Shaping an antibody Fv against a WxcM-like domain

A leucine on a strand near the target's N-terminus is met by both antibody chains: the heavy chain hydrogen-bonds to its backbone, and the light chain rests a tyrosine against it. It belongs to a WxcM-like domain-containing protein from Prevotellaceae, and our sequence may be one domain of that protein.

Target: MEKKEEIILLPKIFDPRGSLTVTEEMKNIPFHIHRVEYLYGICQGKELEKYTEKESYKFYVALSGSFRITIQEDDDTKRDYMLNRPYQGLLIQGDTHYSIHDFSNGVVCLEIE

Starting Fv: VH: QVQLQQSDAELVKPGASVKISCKASGYLLNFLIMHWAKQKPEQGLEWIGYIDADSGETKYNEKFKGKATLTADKSSSTAYMQLNSLTSEDSAVYFCKRQGSIHWGQGTTLTVSS VL: DIQMTQSPASLSVSVGETVTITCRASENIDYNLAWYQQKQGKSPQLLVYAADDLIDGVPSRFSGSGSGTQYSLKINSLQSEDFGSYYCQHEYNYPLTFGGGTRLEIK

In silico complex, binder last:
Amino acid sequence: MEKKEEIILLPKIFDPRGSLTVTEEMKNIPFHIHRVEYLYGICQGKELEKYTEKESYKFYVALSGSFRITIQEDDDTKRDYMLNRPYQGLLIQGDTHYSIHDFSNGVVCLEIE
Amino acid sequence: QVQLQQSDAELVKPGASVKISCKASGYLLNFLIMHWAKQKPEQGLEWIGYIDADSGETKYNEKFKGKATLTADKSSSTAYMQLNSLTSEDSAVYFCKRQGSIHWGQGTTLTVSS
Amino acid sequence: DIQMTQSPASLSVSVGETVTITCRASENIDYNLAWYQQKQGKSPQLLVYAADDLIDGVPSRFSGSGSGTQYSLKINSLQSEDFGSYYCQHEYNYPLTFGGGTRLEIK
Repeated sequence: MEKKEEIILLPKIFDPRGSLTVTEEMKNIPFHIHRVEYLYGICQGKELEKYTEKESYKFYVALSGSFRITIQEDDDTKRDYMLNRPYQGLLIQGDTHYSIHDFSNGVVCLEIE
Repeated sequence: QVQLQQSDAELVKPGASVKISCKASGYLLNFLIMHWAKQKPEQGLEWIGYIDADSGETKYNEKFKGKATLTADKSSSTAYMQLNSLTSEDSAVYFCKRQGSIHWGQGTTLTVSS
Repeated sequence: DIQMTQSPASLSVSVGETVTITCRASENIDYNLAWYQQKQGKSPQLLVYAADDLIDGVPSRFSGSGSGTQYSLKINSLQSEDFGSYYCQHEYNYPLTFGGGTRLEIK
């Protein structure tokens, strides 16, 4: 069975004032952006159970700190991804069950859909 | 994960044209920017250009303008590179790579033989 | 076009040694440099992104460093599976030129 998720490396543009990373619909991610959410102030040990609907996408980036996404493929198959860089995201295709956990202190978890 | 499957090796005569394909497998991921590179034995890697499968926009290394033509079919998740007026200098392995992906295609070996 | 000068062109080294491969860009590329490993007959494999960011799954004996026009890939305590060719590539602007490559051979 083909994987429904992929790590995407985004451009990291250096500037003396700080680095810039761009996410652009239909360039870096294969969908039109309808919603941008970011989760912050997360209690230590929090775990989120998530599902991406059929015909939809989710894209996750750690804007600061880190978190982990575990993809549940079937009863006994899991794949685990650490997100800890603002220029690295996890693209998740529709009809996918996953959990988000291991949030670091001060994390900002970006979700684009 | 997205995998890139390139077409089979080609043996062709000088002066001919060839069209190399690169099919992205992976549900709904295949309409991003596709890059192409050339690798001759003993000469390393050269970037050829890219195609944006959604808009049709292309960018070419000037060295390959007129030699390579990049196209894409978004509906089949396939990018193509046509090489024209082939000479022995075009004998190489050609790779595709989707922008942002860590994975390359497996390579297509082109042999131009007189 | 930005030229990438990679050195050395080849090395013969023993398992356990430390190796440094360098790439010099003709212009500032501002950390926009990738390192690849390529085994005989295979596709390039990304090792380092953005000059110093080690790709997940790559052994920690690999490290990238540098800034401006000068960049290096270091392999500590070389293992037998590390032989092959290594390439740098800048991603600062088009064309995305590669270094000439380094063939790493195990004695």

All structures and outcomes here are computed predictions, and none is measured experimentally. Numbering runs sequentially along each chain, so our leucine is L9. Antibody residues are labelled heavy-chain or light-chain, and their contact partners belong to the target. Each variant is built on, and compared with, the best design so far, called the reference.

1. Heavy-chain Y27F + G100A is disfavored by the calculation. In the reference, the CDR-H1 tyrosine hydrogen-bonds to E55 and lies against Q93, while the CDR-H3 glycine pairs backbones with L9. Phenylalanine lacks the hydroxyl and alanine adds a methyl, but the variant has no reliable pose to show which matters.

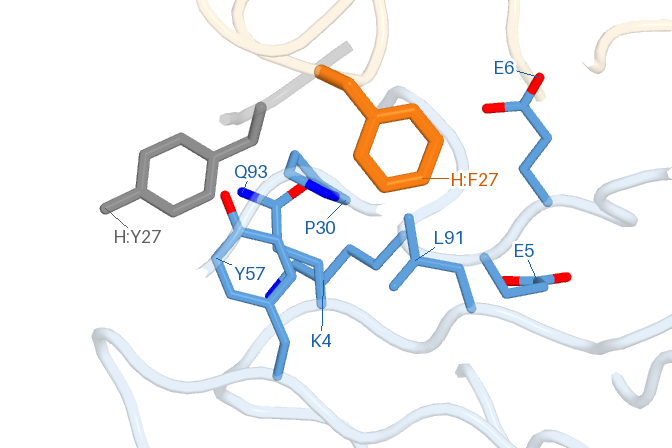
Heavy-chain Y27F near target E6, Y57 and Q93, with the old side chain gray, the new one orange and target residues blue. Here and below, any dashes link polar atoms that lie close in one sampled model; a bond that most other predictions lack is treated as absent in the text.

2. Heavy-chain L29S + G100N ranks lower. The CDR-H1 leucine packs against L91 and Q93, a surface that a small, polar serine would probably cover poorly. The complex cannot be placed confidently, leaving the asparagine's part unknown.

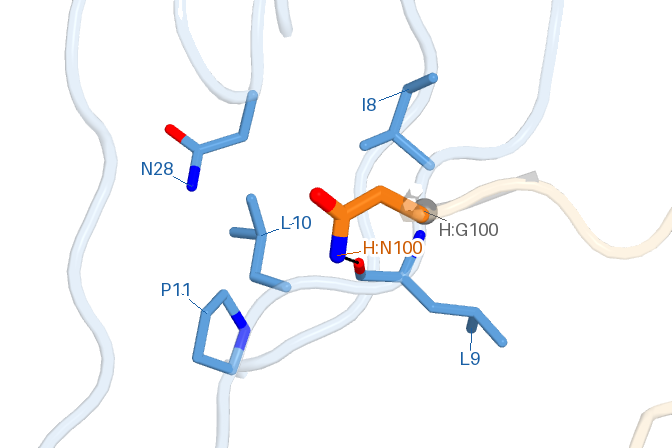
Heavy-chain G100N with target I8, L9 and N28.

3. With heavy-chain L28I and light-chain L54Y, the ranking drops. The CDR-H1 leucine meets Y57 through packing and a backbone hydrogen bond, whereas the CDR-L2 leucine only grazes R85. Isoleucine branches closer to the backbone and might disturb its loop, though no dependable pose confirms this.

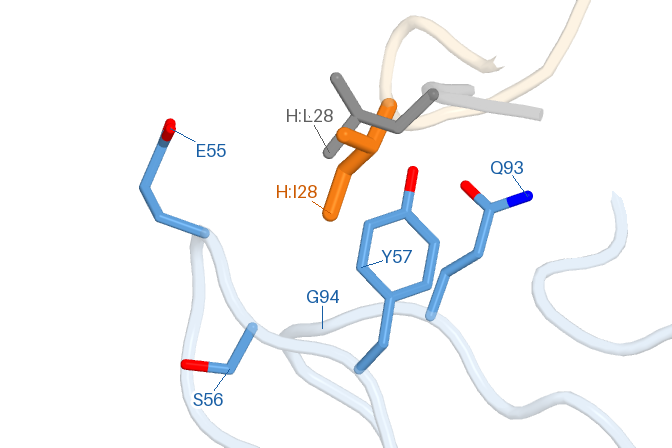
Heavy-chain L28I with target E55, Y57 and Q93.

4. The calculation disfavors heavy-chain M34L + Q99H, in CDR-H1 and CDR-H3. Neither original residue touches the target steadily, and the variant's pose is uncertain, so contacts offer no explanation.

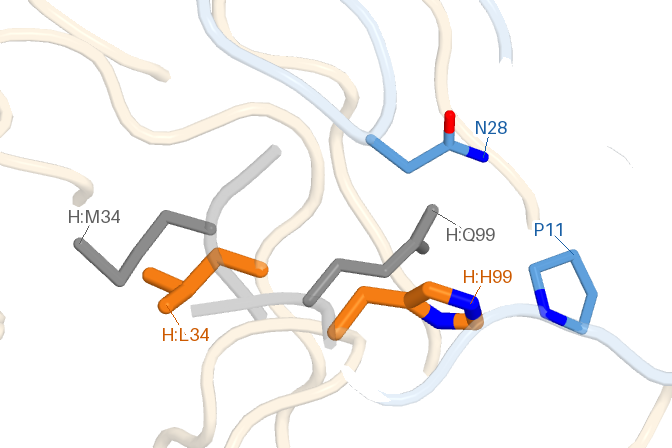
Heavy-chain Q99H + M34L with target P11 and N28.

5. Heavy-chain L28I + F31Y, both in CDR-H1, ranks below the reference. The leucine beside Y57 changes again, and a phenylalanine with no lasting contact acquires a hydroxyl. No trustworthy pose emerges; the recurring isoleucine is a suspect, but it is not tested alone.

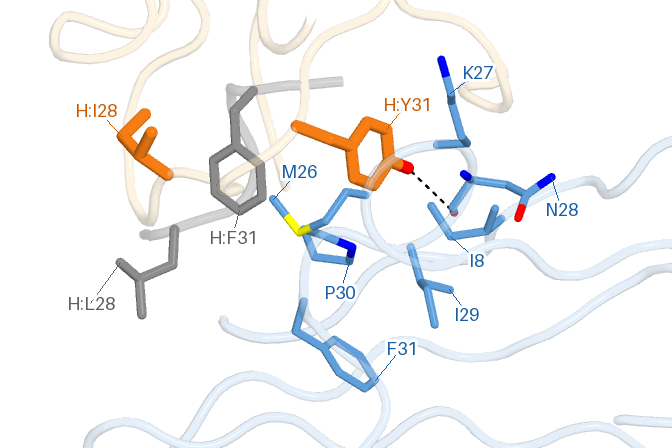
Heavy-chain L28I + F31Y with target M26, K27 and P30.

6. Heavy-chain D54L with light-chain Y49H is disfavored. The CDR-H2 aspartate rests on M26, while the framework tyrosine packs against L9 and Y87 and hydrogen-bonds to the L10 backbone. A shorter histidine may be unable to do both jobs, although the pose is too uncertain to tell.

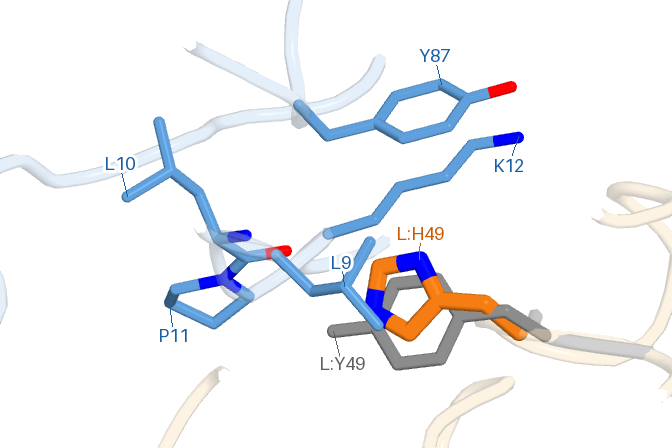
Light-chain Y49H with target L9, L10 and Y87.

7. Heavy-chain L29S + Q99E + G100N comes out lower. This repeats variant 2, adding a negative charge at a CDR-H3 position without steady contact. It again removes the leucine that covers L91, and again gives no convincing pose. Our reference is still the starting design.

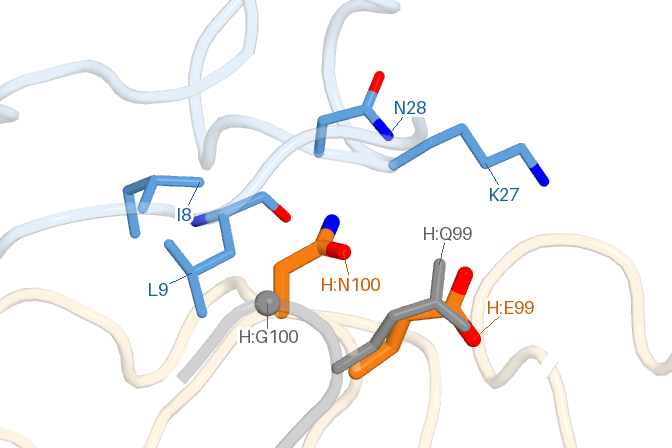
Heavy-chain G100N + Q99E with target L9, K27 and N28.

8. Light-chain D30K + N32Q, in CDR-L1, is favored by the calculation and becomes the reference. The aspartate packs on F14, which the lysine only brushes; the glutamine lightly touches K12 and I13 instead of K12 and F14. Light-chain A50 now packs against K12, while heavy-chain L28 loses its bond to Y57 and heavy-chain L29 its packing on Q93. The contacts do not clearly explain the gain.

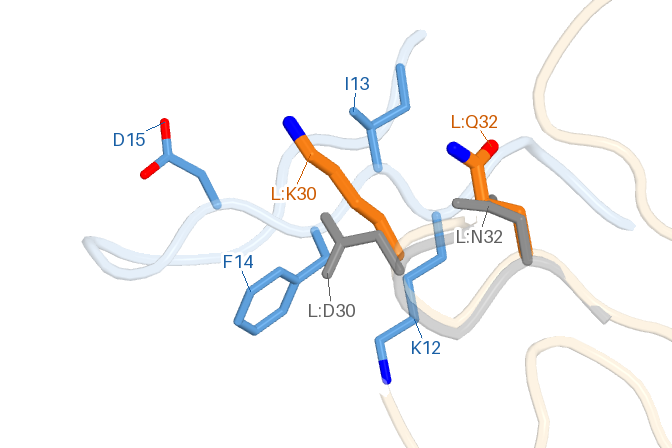
Light-chain D30K + N32Q with target K12, I13 and F14.

9. Heavy-chain G100N with light-chain Y31Q ranks higher and is carried forward. The asparagine keeps the backbone pairing with L9 and adds hydrogen bonds to the L9 backbone and N28, as suits an amide that can both donate and accept. The CDR-L1 glutamine packs on F14 as the tyrosine does. Elsewhere, light-chain K30 pairs backbones with F14, and heavy-chain L29 engages Q93 as heavy-chain Y27 leaves it. The asparagine's bonds plausibly help, suggesting that variants 2 and 7 suffer from their other replacements or their earlier background.

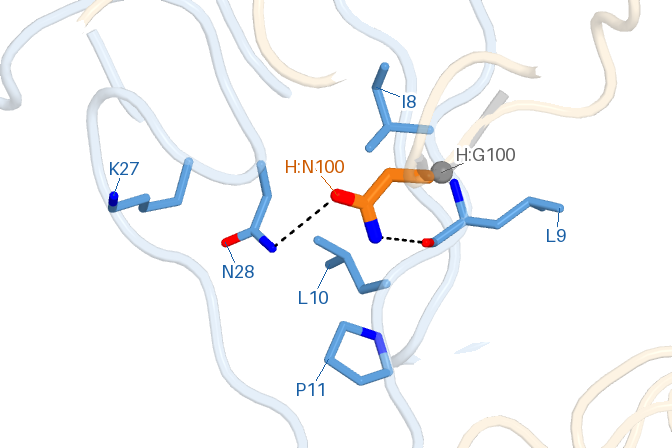
Heavy-chain G100N with target L9, K27 and N28.

10. Heavy-chain L29A + N30T is disfavored. The leucine engages L91 and Q93, and the asparagine skims P30 and Y57; neither new residue holds a steady contact. Heavy-chain L28 also loses a backbone bond to Q93. Alanine, like serine, is probably too short to reach L91.

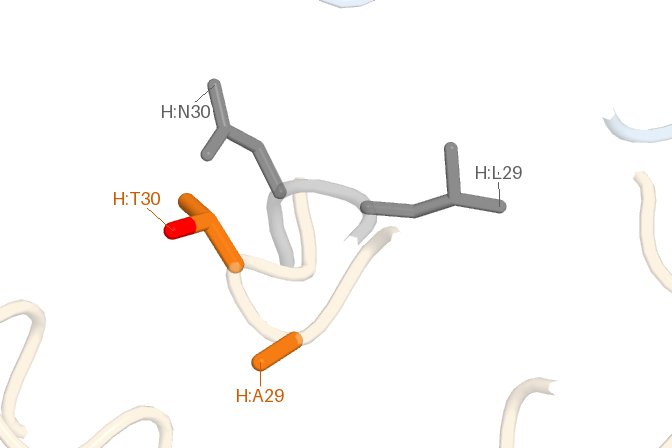
Heavy-chain L29A + N30T, the old binder laid onto the new pose, with no target residue close enough to draw.

11. The calculation favors heavy-chain Y27R + D52N with light-chain Y92K, making this the reference. In CDR-H2, a salt bridge with K27 gives way to a hydrogen bond from asparagine to the M26 backbone. The arginine only grazes E2 and Q93, where the tyrosine by now only grazes E2. The CDR-L3 position makes no steady contact either way, and light-chain Q32 settles against I13. All these replacements make the Fv more positive, which might suit the target's acidic N-terminal stretch, but none is isolated.

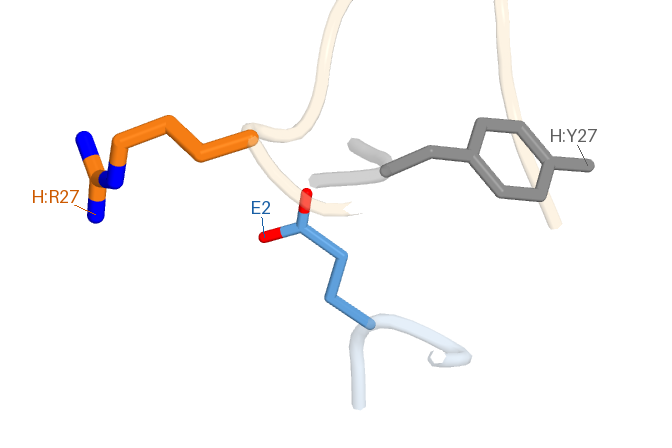
Heavy-chain Y27R near target E2, the old binder laid onto the new pose.

12. Heavy-chain L29D with light-chain Y49L ranks far lower. Aspartate abandons the packing on L91, a poor partner for a charge. The new leucine still touches L9 but loses the tyrosine's packing on L10 and Y87 and its bond to the L10 backbone. Heavy-chain R27 gains a hydrogen bond to Q93, while heavy-chain S101 loses its bond to E6 and light-chain D53 its bond to Y87. Either replacement could account for the fall.

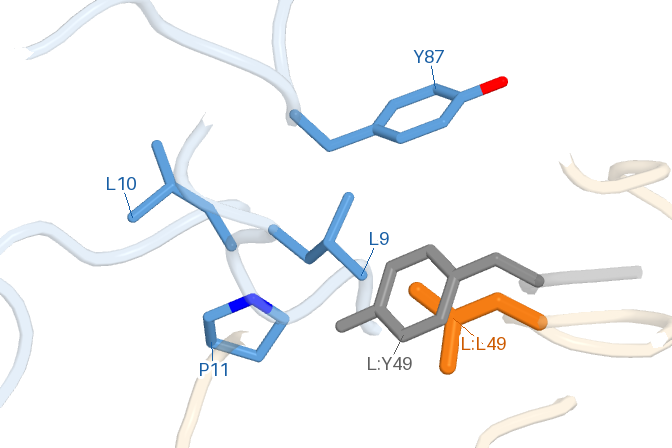
Light-chain Y49L with target L9, L10 and Y87.

13. Heavy-chain L28F with light-chain I55L ranks about level, so the reference stays. Phenylalanine extends the leucine's packing on Q93 to P30 and L91, while the CDR-L2 position loses a faint touch on L9. There seems to be room for a ring, with no evident reward.

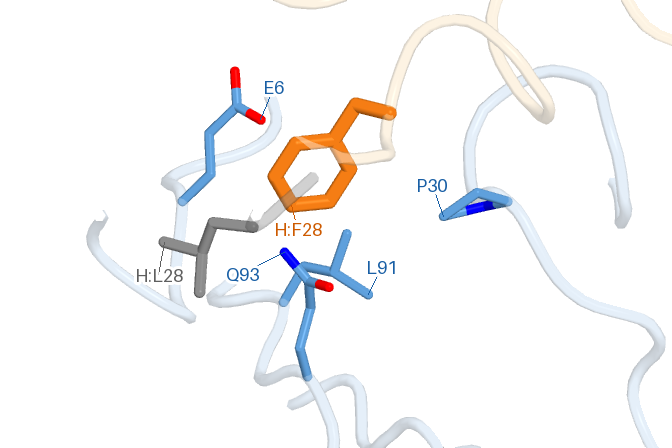
Heavy-chain L28F with target P30, L91 and Q93, the old binder laid onto the new pose.

14. Heavy-chain N52S + S101A with light-chain D56E leaves the ranking essentially unchanged and is not kept. The hydrogen bonds to M26 and E6 disappear, as does the CDR-L2 aspartate's salt bridge with R85, while heavy-chain I102 gains packing on L9. Those polar contacts may be worth little more than bonds to water, or the new packing may compensate.

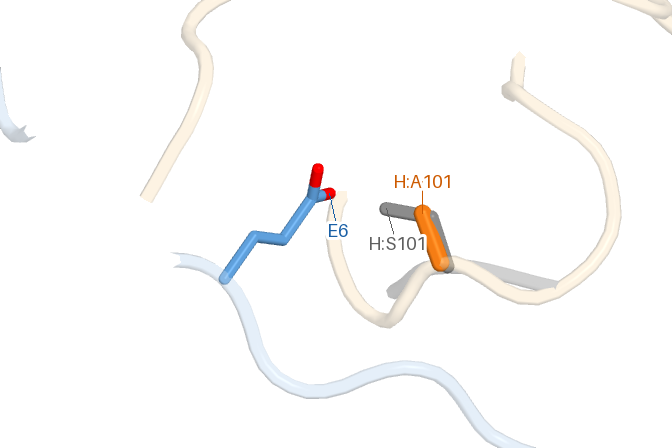
Heavy-chain S101A with target E6.

15. Heavy-chain L28G with light-chain Y49S + D56L is strongly disfavored. These replacements remove the side chains that pack on Q93, span L9, L10 and Y87, and pair with R85. No credible pose remains. The tyrosine's loss is a likely contributor, since variant 14 tolerates losing the same salt bridge.

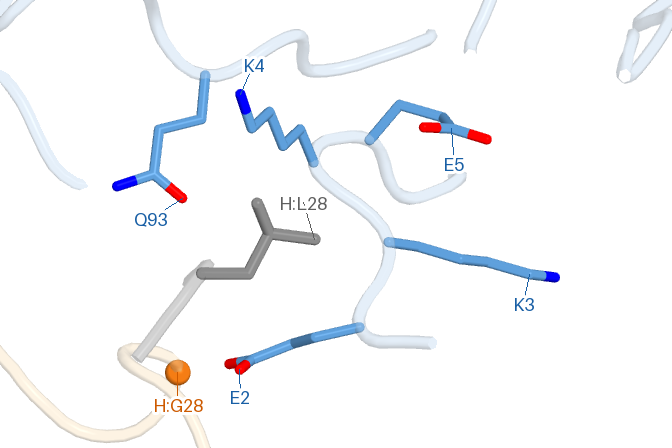
Heavy-chain L28G near target K4 and Q93, the variant laid onto the earlier design's pose.

16. Heavy-chain R27Y with light-chain D53G + L54F ranks lower. The restored tyrosine packs on K4 and E6, and the phenylalanine packs on R85 and makes a backbone bond to Q88. Light-chain D52 also gains a salt bridge with K12, and light-chain I55 packs on L9. Glycine, however, gives up the CDR-L2 aspartate's salt bridge with R85 and hydrogen bond to Y87, a loss that may outweigh those additions.

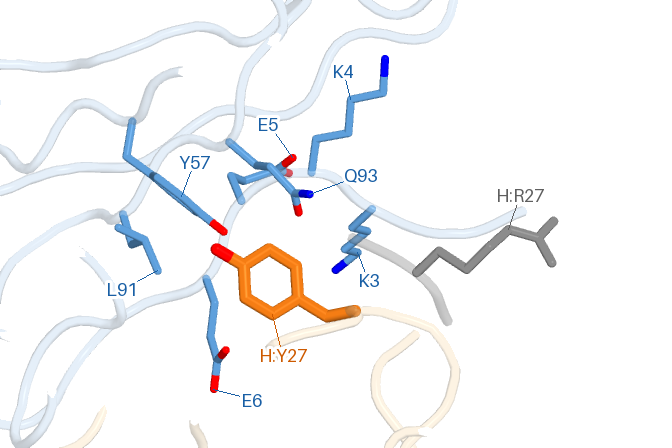
Heavy-chain R27Y with target K4 and E6, the old binder laid onto the new pose.

17. For heavy-chain L28F + D54Q, the calculation shows no real preference, and the reference stands. The ring spreads over Y57, L91 and Q93, and glutamine rests on M26 just as aspartate does. That contact apparently needs no negative charge.

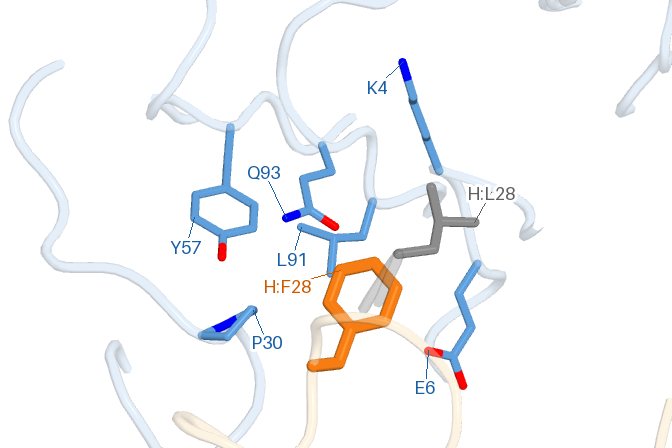
Heavy-chain L28F with target Y57, L91 and Q93, the old binder laid onto the new pose.

18. Heavy-chain N52D + D54N with light-chain Q31Y falls far below the reference. The salt bridge with K27 returns in place of the bond to the M26 backbone, packing on M26 and F14 persists, and light-chain K30 slips off I13. These modest shifts hardly explain so large a drop, though two of the replacements undo parts of earlier gains.

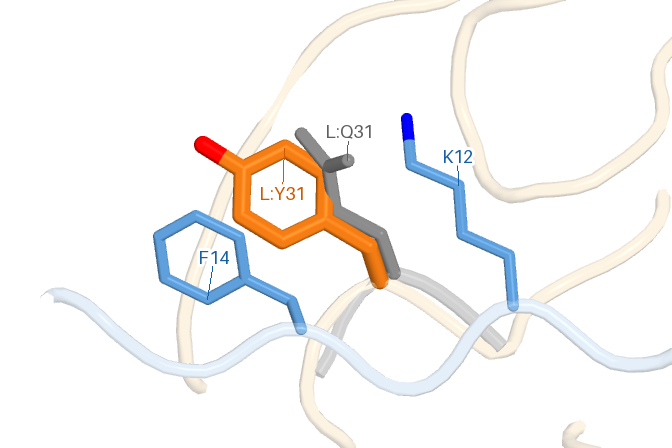
Light-chain Q31Y with target K12 and F14.

The best design is variant 11, which carries heavy-chain Y27R + D52N + G100N and light-chain D30K + Y31Q + N32Q + Y92K. It ranks far above the start, and its predicted interface is moderately confident.

Final Fv: VH: QVQLQQSDAELVKPGASVKISCKASGRLLNFLIMHWAKQKPEQGLEWIGYINADSGETKYNEKFKGKATLTADKSSSTAYMQLNSLTSEDSAVYFCKRQNSIHWGQGTTLTVSS VL: DIQMTQSPASLSVSVGETVTITCRASENIKQQLAWYQQKQGKSPQLLVYAADDLIDGVPSRFSGSGSGTQYSLKINSLQSEDFGSYYCQHEKNYPLTFGGGTRLEIK

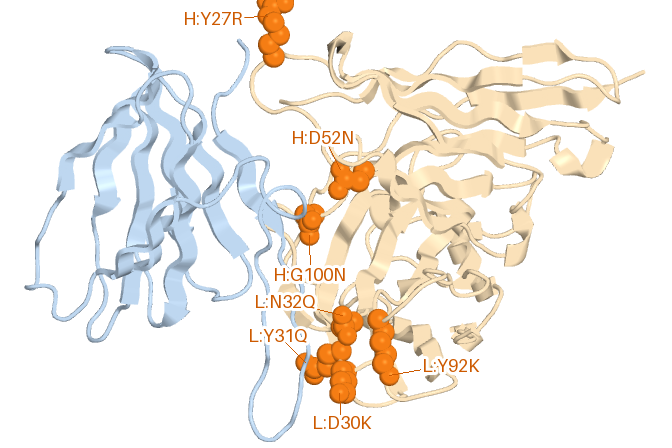
The final complex, with the target pale blue, the binder pale orange and side chains that differ from the start as orange spheres.

So what does this target want? Because the replacements come in groups, each preference is an inference. At the center, the predictions favor a binder that satisfies the backbone of the target's L9 and L10: an asparagine at heavy-chain 100, which also reaches N28, and a tyrosine at light-chain 49, which also covers Y87. Around these, the favored designs keep heavy-chain L29 on L91, heavy-chain L32 by M26 and P30, heavy-chain R98 paired with E6, and light-chain D53 engaging R85 and Y87.

At the edges, the predictions lean toward long polar side chains at light-chain 30 to 32, along I13 and F14, and a neutral residue at heavy-chain 52. Heavy-chain 28 accepts leucine or phenylalanine. They argue against small or charged residues at heavy-chain 29, shrinking light-chain Y49, stripping light-chain D53, and assuming that an extra contact or salt bridge must improve predicted binding.